The binder, an antibody Fv, covers a surface of helix, strand and loop on a DUF4177 domain-containing protein from Chloroflexota. Leucines and aromatic rings lie there among polar side chains, many of them glutamines and asparagines.

Target sequence: MSSSPQWEYLTVLVAPEILDYKELHPKAVNGQELQNWKKLDLNTFLGQLGANHWEMTGTISISVDESRAGTSYLFFKRIMS

Starting binder: VH: QVQLVQSGAEVKKPGSSVKVSCKASGGNVRTYEISWVRQAPGQGLEWMGWILFISGSTNYAQKFQGRVIITADESSNTAYMELNSLKSEDTAVYYCAKEVRVPSEEYPWLYVYILDIWGQGTMVTVSS VL: DIVLTQTPLSLPVSLGDQASISCRSSQSDLILNASELLHWYLQKPGQSPKLLIYKGSNRASGVPDRFSGSGSGTDFTLKISRVEAEDLGVYFCSQGSVLKAATFGAGTKLELK

Structure prediction before any mutation:
Amino acid sequence: MSSSPQWEYLTVLVAPEILDYKELHPKAVNGQELQNWKKLDLNTFLGQLGANHWEMTGTISISVDESRAGTSYLFFKRIMS
Amino acid sequence: QVQLVQSGAEVKKPGSSVKVSCKASGGNVRTYEISWVRQAPGQGLEWMGWILFISGSTNYAQKFQGRVIITADESSNTAYMELNSLKSEDTAVYYCAKEVRVPSEEYPWLYVYILDIWGQGTMVTVSS
Amino acid sequence: DIVLTQTPLSLPVSLGDQASISCRSSQSDLILNASELLHWYLQKPGQSPKLLIYKGSNRASGVPDRFSGSGSGTDFTLKISRVEAEDLGVYFCSQGSVLKAATFGAGTKLELK
């Protein structure tokens, strides 16, 4: 490696279904809502990001309207190719 | 011009191991992603695993997990595939192929991986 | 596990014929349209496979426009408008996924009658 790596970043919004808080789903990526997001399994989705070389680097939990179901942002980085 | 040149044919006994080399040239080899694919005589293609040169990260097909080791040597621009505990069923031509990353049209933060440039193949014969 | 079913397994032709090869996938990716993951290769006798079509319908560099790919969902087709002698060999479809790099179909042998 002849120079310091440059990073690209990805933001995932994770949310429960409105009336079903049992499971969290990847709702949006970089502000773009995913089609059929309520059917996407979070663990499977994270595996797909990992296979695409995305590494989780941080999280931010959001408390809006005092809900305890975790709407959260997950942050990922990847070495620019 | 990207090229992949593989080591020569090998004859092995059951229970032994083989290590096939794949030397890459013609570009920024450190960024290359190399897959290994085999083809038994008269049969189709079978993906074995993958390596990213710069990090050494690998992913193996379930069928070969525990028997295959894929490595890369940046100093010589060479990837290696080692297959252990050889059986007669492992007799095949073994190819290395360079993957290209192409962004998805729908979700550009995902790459689609495509096998673009292929090595010439290495025949490995396993017989007693 | 993804299974790719190619039909026919053998396709005898005369030079100048149109040819059509089908590939059916047992599943599609949850995030990406399967057409983005479906590729076609040609393996000529004694040679390594060579990429023809990627992401369903895009021709690889140097591939003549007589080759075209189409399809949606789980059903895909490779067409050759006018078969030439250099087109003879075995055609493979391939489907990758974001989790797995590749699965290949069994192949379709394009051969002279």
């Amino acid at each position: 490696m002849s120079s310091s790596p440059q990073w690209e970043y990805l933001t995932v919004l994770v949310a429960p279904e409105i009336l079903d808080y049992k499971e969290l789903h990847p709702k949006a990526v970089n502000g773009q809502e995913l089609q059929n997001w309520k059917k996407l399994d979070l663990n499977t989705f994270l595996g797909q990001l990992g296979a695409n070389h995305w590494e989780m680097t941080g999280t931010i939990s959001i408390s809006v309207d005092e809900s305890r179901a975790g709407t959260s942002y997950l942050f990922f980085k990847r070495i620019m190719s | 011009q990207v090229q992949l040149v593989q080591s020569g044919a090998e004859v092995k006994k059951p229970g032994s191991s083989v290590k096939v080399s794949c030397k890459a040239s013609g570009g920024n080899v450190r960024t290359y992603e190399i897959s290994w694919v085999r083809q038994a005589p008269g049969q189709g293609l079978e993906w074995m695993g993958w390596i990213l040169f710069i990090s050494g990260s690998t992913n193996y097909a379930q069928k070969f997990q525990g028997r295959v080791i894929i490595t890369a040597d940046e100093s010589s621009n060479t990837a290696y595939m080692e297959l252990n505990s050889l059986k007669s069923e492992d007799t095949a031509v073994y190819y290395c192929a360079k993957e290209v990353r192409v962004p998805s049209e729908e979700y550009p933060w995902l790459y689609v991986y495509i096998l673009d440039i292929w090595g010439q193949g290495t025949m490995v014969t396993v017989s007693s | 596990d993804i299974v790719l079913t190619q039909t026919p397994l053998s396709l005898p032709v005369s030079l100048g014929d149109q040819a059509s090869i089908s590939c059916r996938s047992s599943q599609s990716d949850l995030i990406l349209n399967a057409s983005e993951l479906l590729h076609w290769y040609l393996q000529k006798p004694g040679q390594s496979p060579k990429l023809l079509i990627y992401k369903g319908s895009n021709r690889a560099s140097g591939v003549p426009d007589r080759f075209s790919g189409s399809g949606s969902g789980t059903d895909f087709t490779l067409k050759i408008s006018r078969v030439e002698a250099e087109d003879l060999g075995v055609y493979f479809c391939s489907q990758g996924s974001v989790l797995k790099a590749a699965t290949f179909g069994a192949g379709t042998k394009l051969e002279l009658k």

All structures and binding effects here are model predictions, and experiments might show something different. Each variant is made from the incumbent, the best design so far, and compared with it. Numbering runs sequentially along each chain, not by an antibody scheme. Residues not marked heavy-chain or light-chain belong to the target.

## Variant 1

The heavy-chain edit W to F at position 109, in CDR-H3, comes out behind in the prediction. Tryptophan nestles against L10, V29, L34, F45 and L49 while its backbone hydrogen-bonds to W54 and R78. The variant has no reliable pose, but a smaller ring would plausibly fill this hydrophobic patch less well.

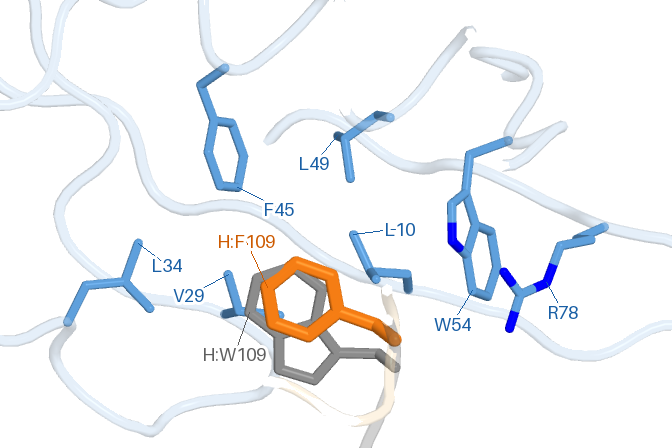
Heavy-chain W to F at position 109 near L10, L34 and F45, with the old side chain gray, the new orange and target residues blue. Throughout, dashed lines are the polar contacts of just the one model drawn; the description keeps to bonds found in a majority of the models.

## Variant 2

Two heavy-chain edits, Y to F at position 107 and Y to R at position 111, give much weaker predicted binding. The first tyrosine rests on L34 and hydrogen-bonds to the Q35 backbone, and the second lies against R78. The variant cannot be placed with confidence, so its contacts are unknown.

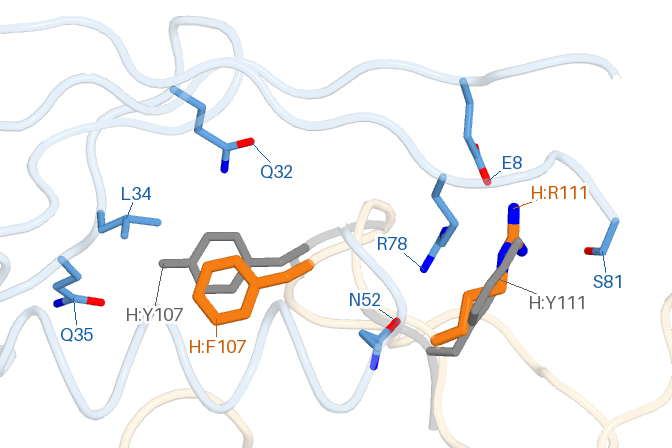
Heavy-chain Y to F at position 107 and Y to R at position 111, with L34, Q35 and R78.

## Variant 3

With light-chain V to L at position 98 and L to E at position 99, the design is predicted to bind far more tightly. Both CDR-L3 positions still touch Q48, and glutamate adds a hydrogen bond to it, plausibly because a carboxylate suits the glutamine amide. Elsewhere, heavy-chain R101 gains a bond to H53, and light-chain L30 reaches N36 and L40. Neither edit can be credited alone, and both enter the incumbent.

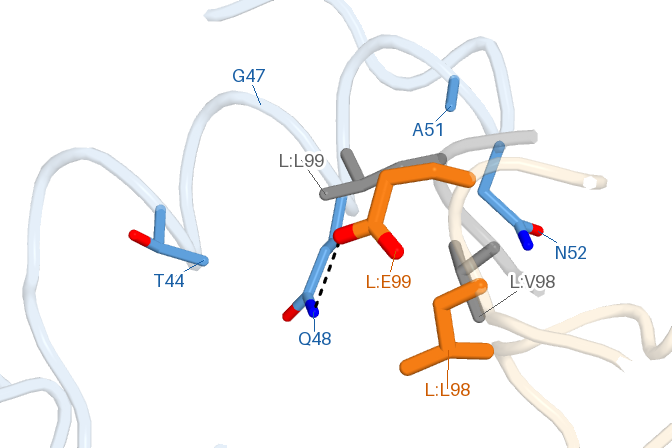
Light-chain V to L at position 98 and L to E at position 99, around Q48.

## Variant 4

Heavy-chain Y to Q at position 111 and Y to W at position 113 together fall behind in the prediction. Glutamine keeps the backbone bond to N52 but gives up the ring's contact with R78. Tryptophan finds no lasting partner where tyrosine grazes A51, N52 and H53.

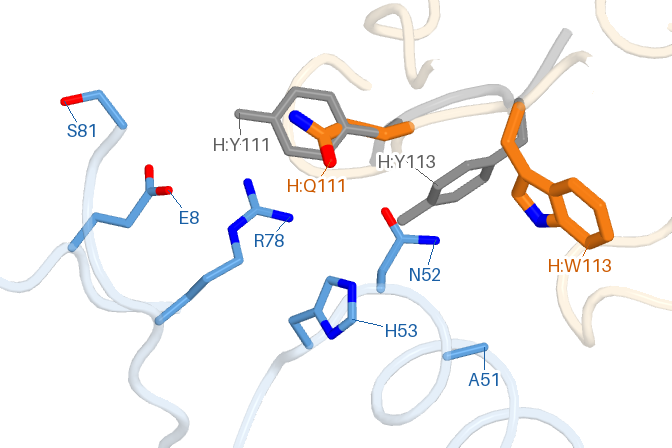
Heavy-chain Y to Q at position 111 and Y to W at position 113, with N52, H53 and R78.

## Variant 5

Heavy-chain Y to F at position 107 and Y to R at position 111 return on the current incumbent and come out far behind in the prediction. Phenylalanine, lacking a hydroxyl, keeps L34 but loses the Q35 bond and the Q32 contact. Arginine forms a salt bridge with E8 and bonds to S81, yet brings positive charge close to R78, which may offset those attractions.

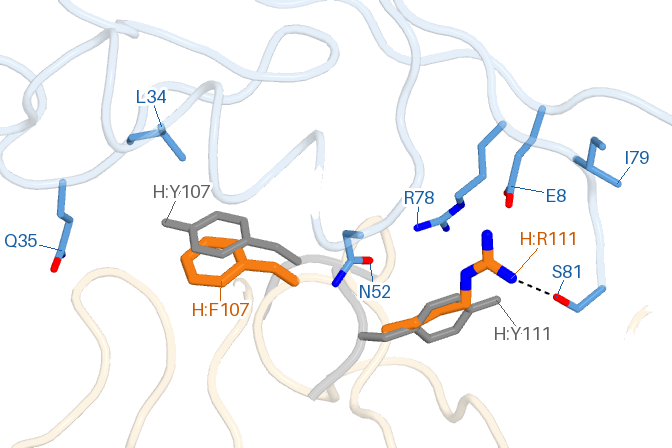
Heavy-chain Y to F at position 107 and Y to R at position 111, with E8, L34 and R78.

## Variant 6

Predicted binding weakens with heavy-chain Y to D at position 111. Aspartate trades packing against R78 for a salt bridge, while heavy-chain W109 loses its backbone bond to that arginine. Charge pairing seems an insufficient substitute for a broad ring.

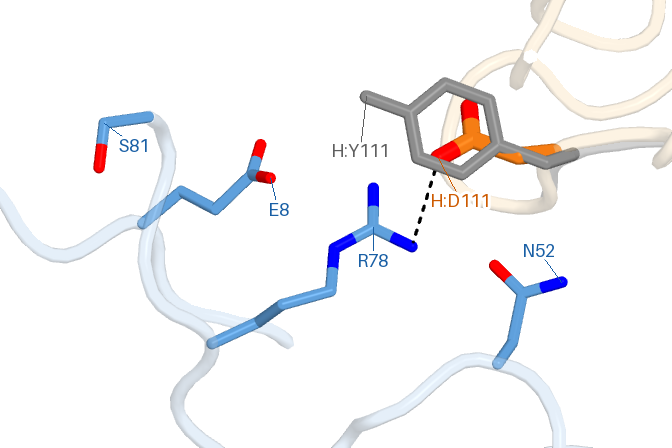
Heavy-chain Y to D at position 111, with N52 and R78.

## Variant 7

A variant with light-chain L to Y at position 98 and E to Y at position 99 is predicted to bind much more weakly. Both rings touch Q48, and the hydrogen bond passes from position 99 to 98. Light-chain K100 stops packing against A51, so the added bulk may disturb the loop.

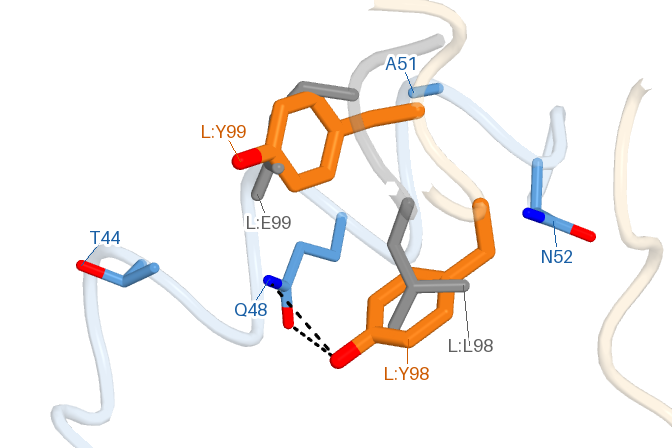
Light-chain L to Y at position 98 and E to Y at position 99, with Q48 and A51.

## Variant 8

Heavy-chain E to Q at position 33, in CDR-H1, comes out about level in the prediction, and the incumbent stays. Acid and amide both hydrogen-bond to H53, suggesting that the charge is dispensable.

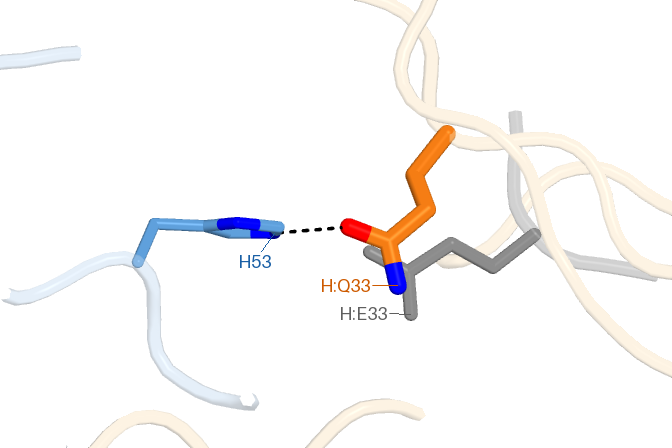
Heavy-chain E to Q at position 33, beside H53.

## Variant 9

Combining heavy-chain R to I at position 101 with light-chain N to Q at position 33 puts the design far behind in the prediction. Isoleucine cannot make arginine's hydrogen bond to H53 and only brushes S81. Glutamine loses asparagine's faint contact with Q35, and the bond from light-chain E99 to Q48 also disappears.

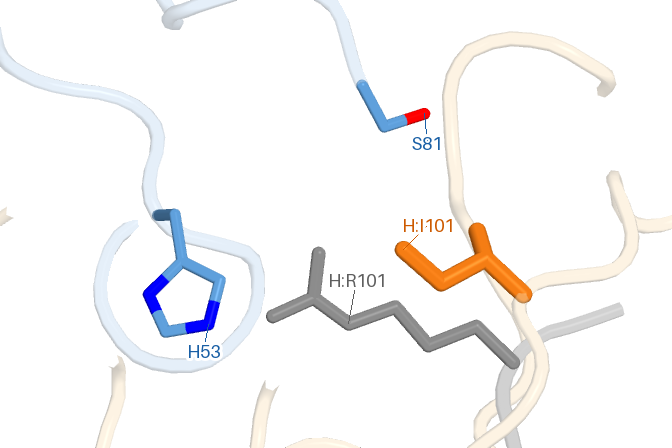
Heavy-chain R to I at position 101, with H53 and S81.

## Variant 10

Heavy-chain Y to L at position 113 with light-chain L to Y at position 30 leaves predicted binding about the same, and neither is kept. Neither new residue holds a target contact, so the light-chain leucine's links to N36 and L40 are gone. New packing of heavy-chain W50 and L52 against H53 may compensate.

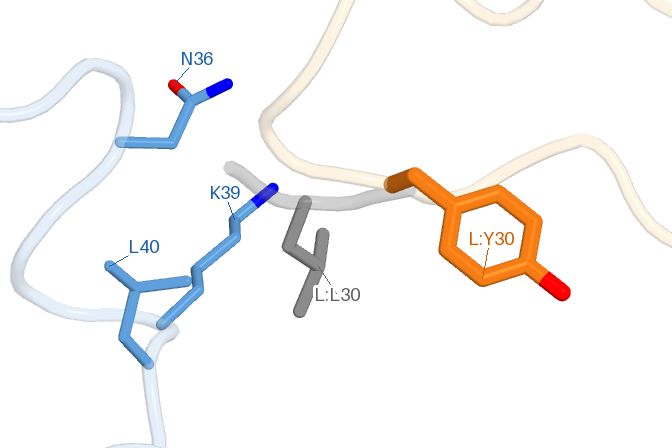
Light-chain L to Y at position 30, with N36, K39 and L40.

## Variant 11

Heavy-chain L to Y at position 110 comes out far behind in the prediction. Leucine touches N52, and tyrosine reaches Q48 as well, but the binder shifts and heavy-chain W109 loses L34. Heavy-chain R101 also ends up near the like charge of R78. The ring may be too large for the original fit.

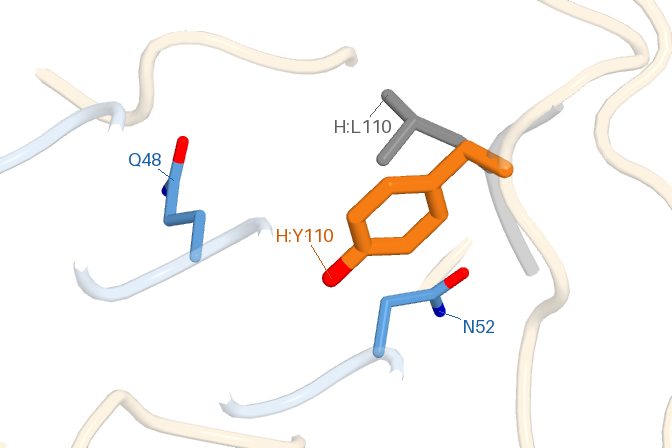
Heavy-chain L to Y at position 110, with Q48 and N52.

## Variant 12

Much weaker binding is predicted for heavy-chain R to Y at position 101. The bond to H53 disappears and nothing replaces it. That alone does not explain the drop, since variants 8 and 10 lose the same bond and stay level.

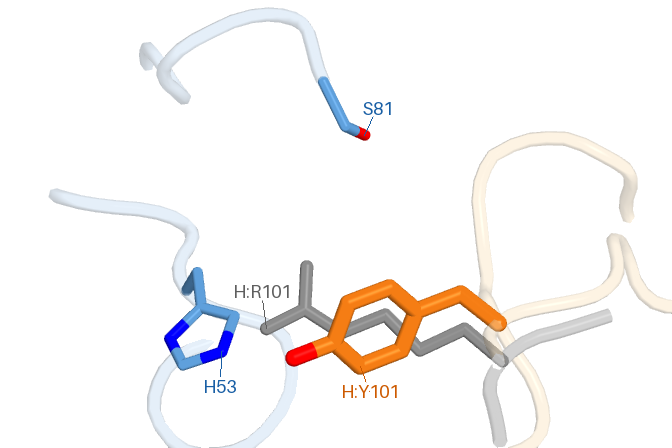
Heavy-chain R to Y at position 101, with H53 and S81.

## Variant 13

With heavy-chain L to E at position 110, the design is predicted to bind far more weakly. No dependable pose shows what replaces leucine's contact with N52, though burying a charge there could be costly.

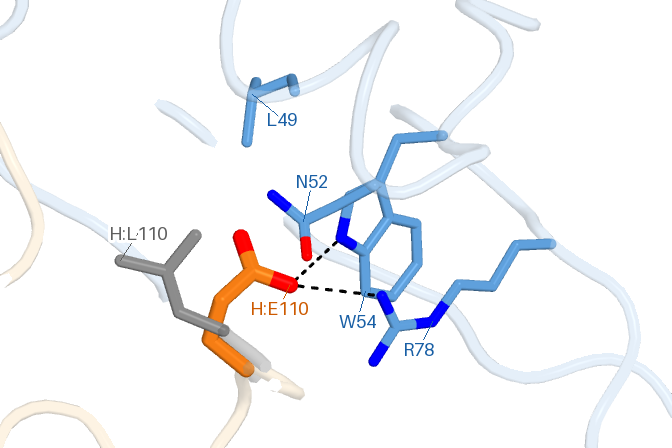
Heavy-chain L to E at position 110, with L49, N52 and W54.

## Variant 14

Heavy-chain E to R at position 106 plus light-chain I to G at position 31 comes out behind in the prediction. Arginine hydrogen-bonds to Q35, as glutamate does. Glycine has no side chain to replace isoleucine against L40 and F45, a plausible cost, though the two edits are not tested apart.

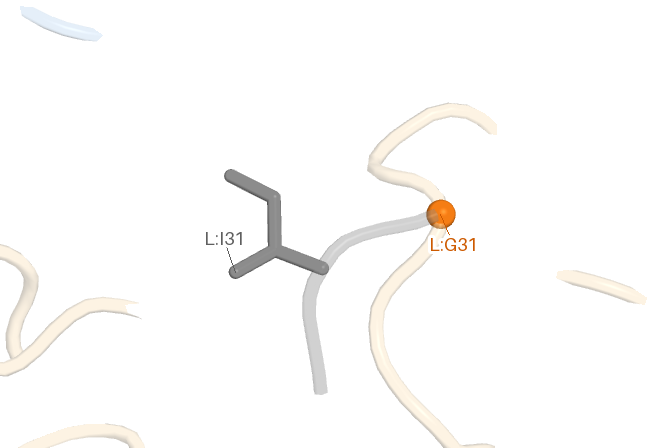
Light-chain I to G at position 31, with the old binder laid onto the new pose and no target residue near enough to draw.

## Variant 15

Light-chain L to R at position 30, in CDR-L1, weakens predicted binding. Leucine lies against L40 and bonds to N36 through its backbone, whereas arginine only skims K39 and L40. Light-chain I31 also loses L40. A positive charge may sit poorly beside K39.

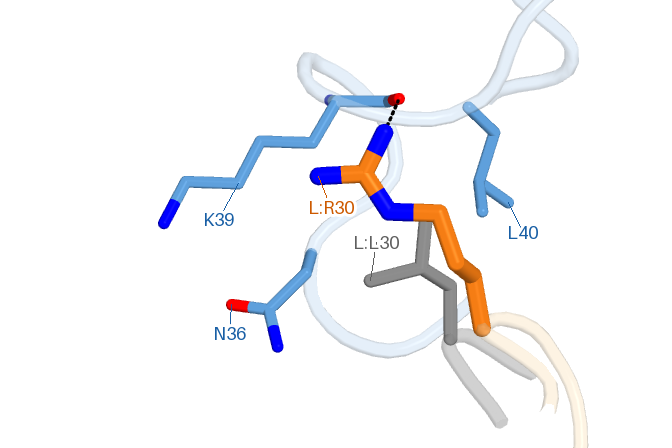
Light-chain L to R at position 30, with N36, K39 and L40.

## Variant 16

Light-chain K to R at position 100 comes out ahead in the prediction and joins the incumbent. Both residues rest against A51 and hydrogen-bond to its backbone, and elsewhere heavy-chain R101 loses its bond to H53. These contacts do not explain the gain.

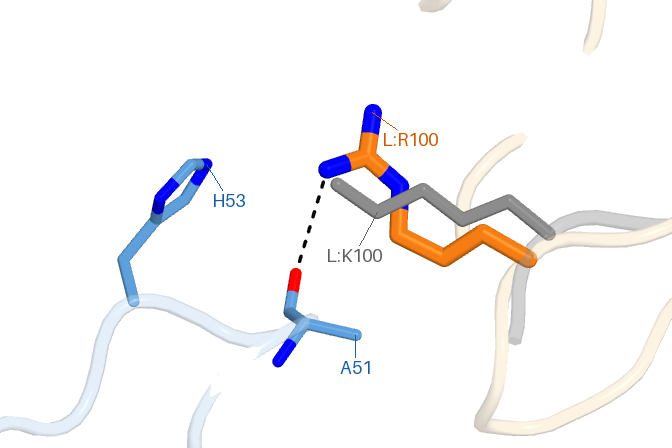
Light-chain K to R at position 100, with A51 and H53.

## Variant 17

The variant with light-chain L to P at position 30 is predicted to bind far more weakly. Proline loses leucine's backbone bond to N36 and hardly reaches L40, while light-chain R100 stops packing against A51. Tyrosine also gives up N36 and L40 in variant 10, which stays level, so proline's constraint on the backbone may matter more than those losses.

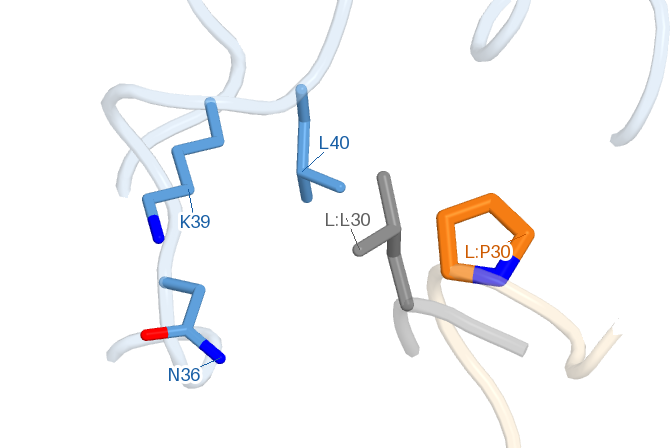
Light-chain L to P at position 30, with N36, K39 and L40.

## The final design

The best design carries three light-chain edits: V to L at position 98, L to E at position 99 and K to R at position 100. It is predicted to bind far more tightly than the start, with moderate confidence in the modelled interface.

Final sequence: VH: QVQLVQSGAEVKKPGSSVKVSCKASGGNVRTYEISWVRQAPGQGLEWMGWILFISGSTNYAQKFQGRVIITADESSNTAYMELNSLKSEDTAVYYCAKEVRVPSEEYPWLYVYILDIWGQGTMVTVSS VL: DIVLTQTPLSLPVSLGDQASISCRSSQSDLILNASELLHWYLQKPGQSPKLLIYKGSNRASGVPDRFSGSGSGTDFTLKISRVEAEDLGVYFCSQGSLERAATFGAGTKLELK

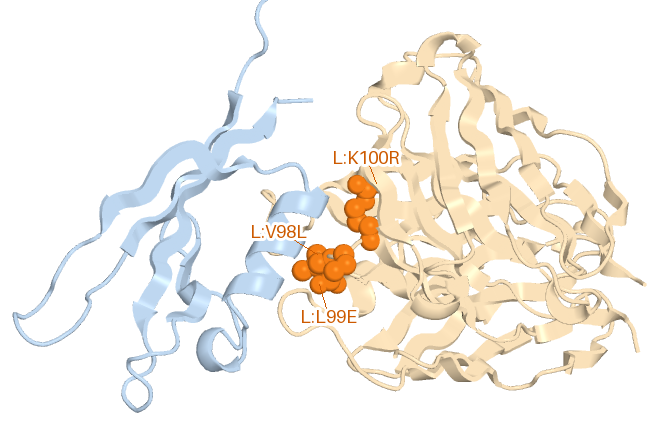
The final complex, with the target pale blue, the binder pale orange and side chains that differ from the start as orange spheres.

## What the target wants

In heavy-chain CDR-H3, the predictions favor tryptophan at 109 on the hydrophobic patch, leucine at 110 against N52 and tyrosine at 111 against R78. They also favor arginine at 101, for unclear reasons. Tyrosine at 107 spans L34 and Q35, but is never tested alone.

On the light chain, they favor leucine at 98 paired with glutamate at 99 around Q48, and arginine at 100 beside A51. Leucine at 30 and isoleucine at 31 supply nonpolar contact around L40 and F45.

The predictions argue against a smaller ring at heavy-chain 109, tyrosine or an acid at heavy-chain 110, and trading the ring at heavy-chain 111 for a salt bridge. On the light chain, they disfavor paired tyrosines at 98 and 99, and arginine or proline at 30.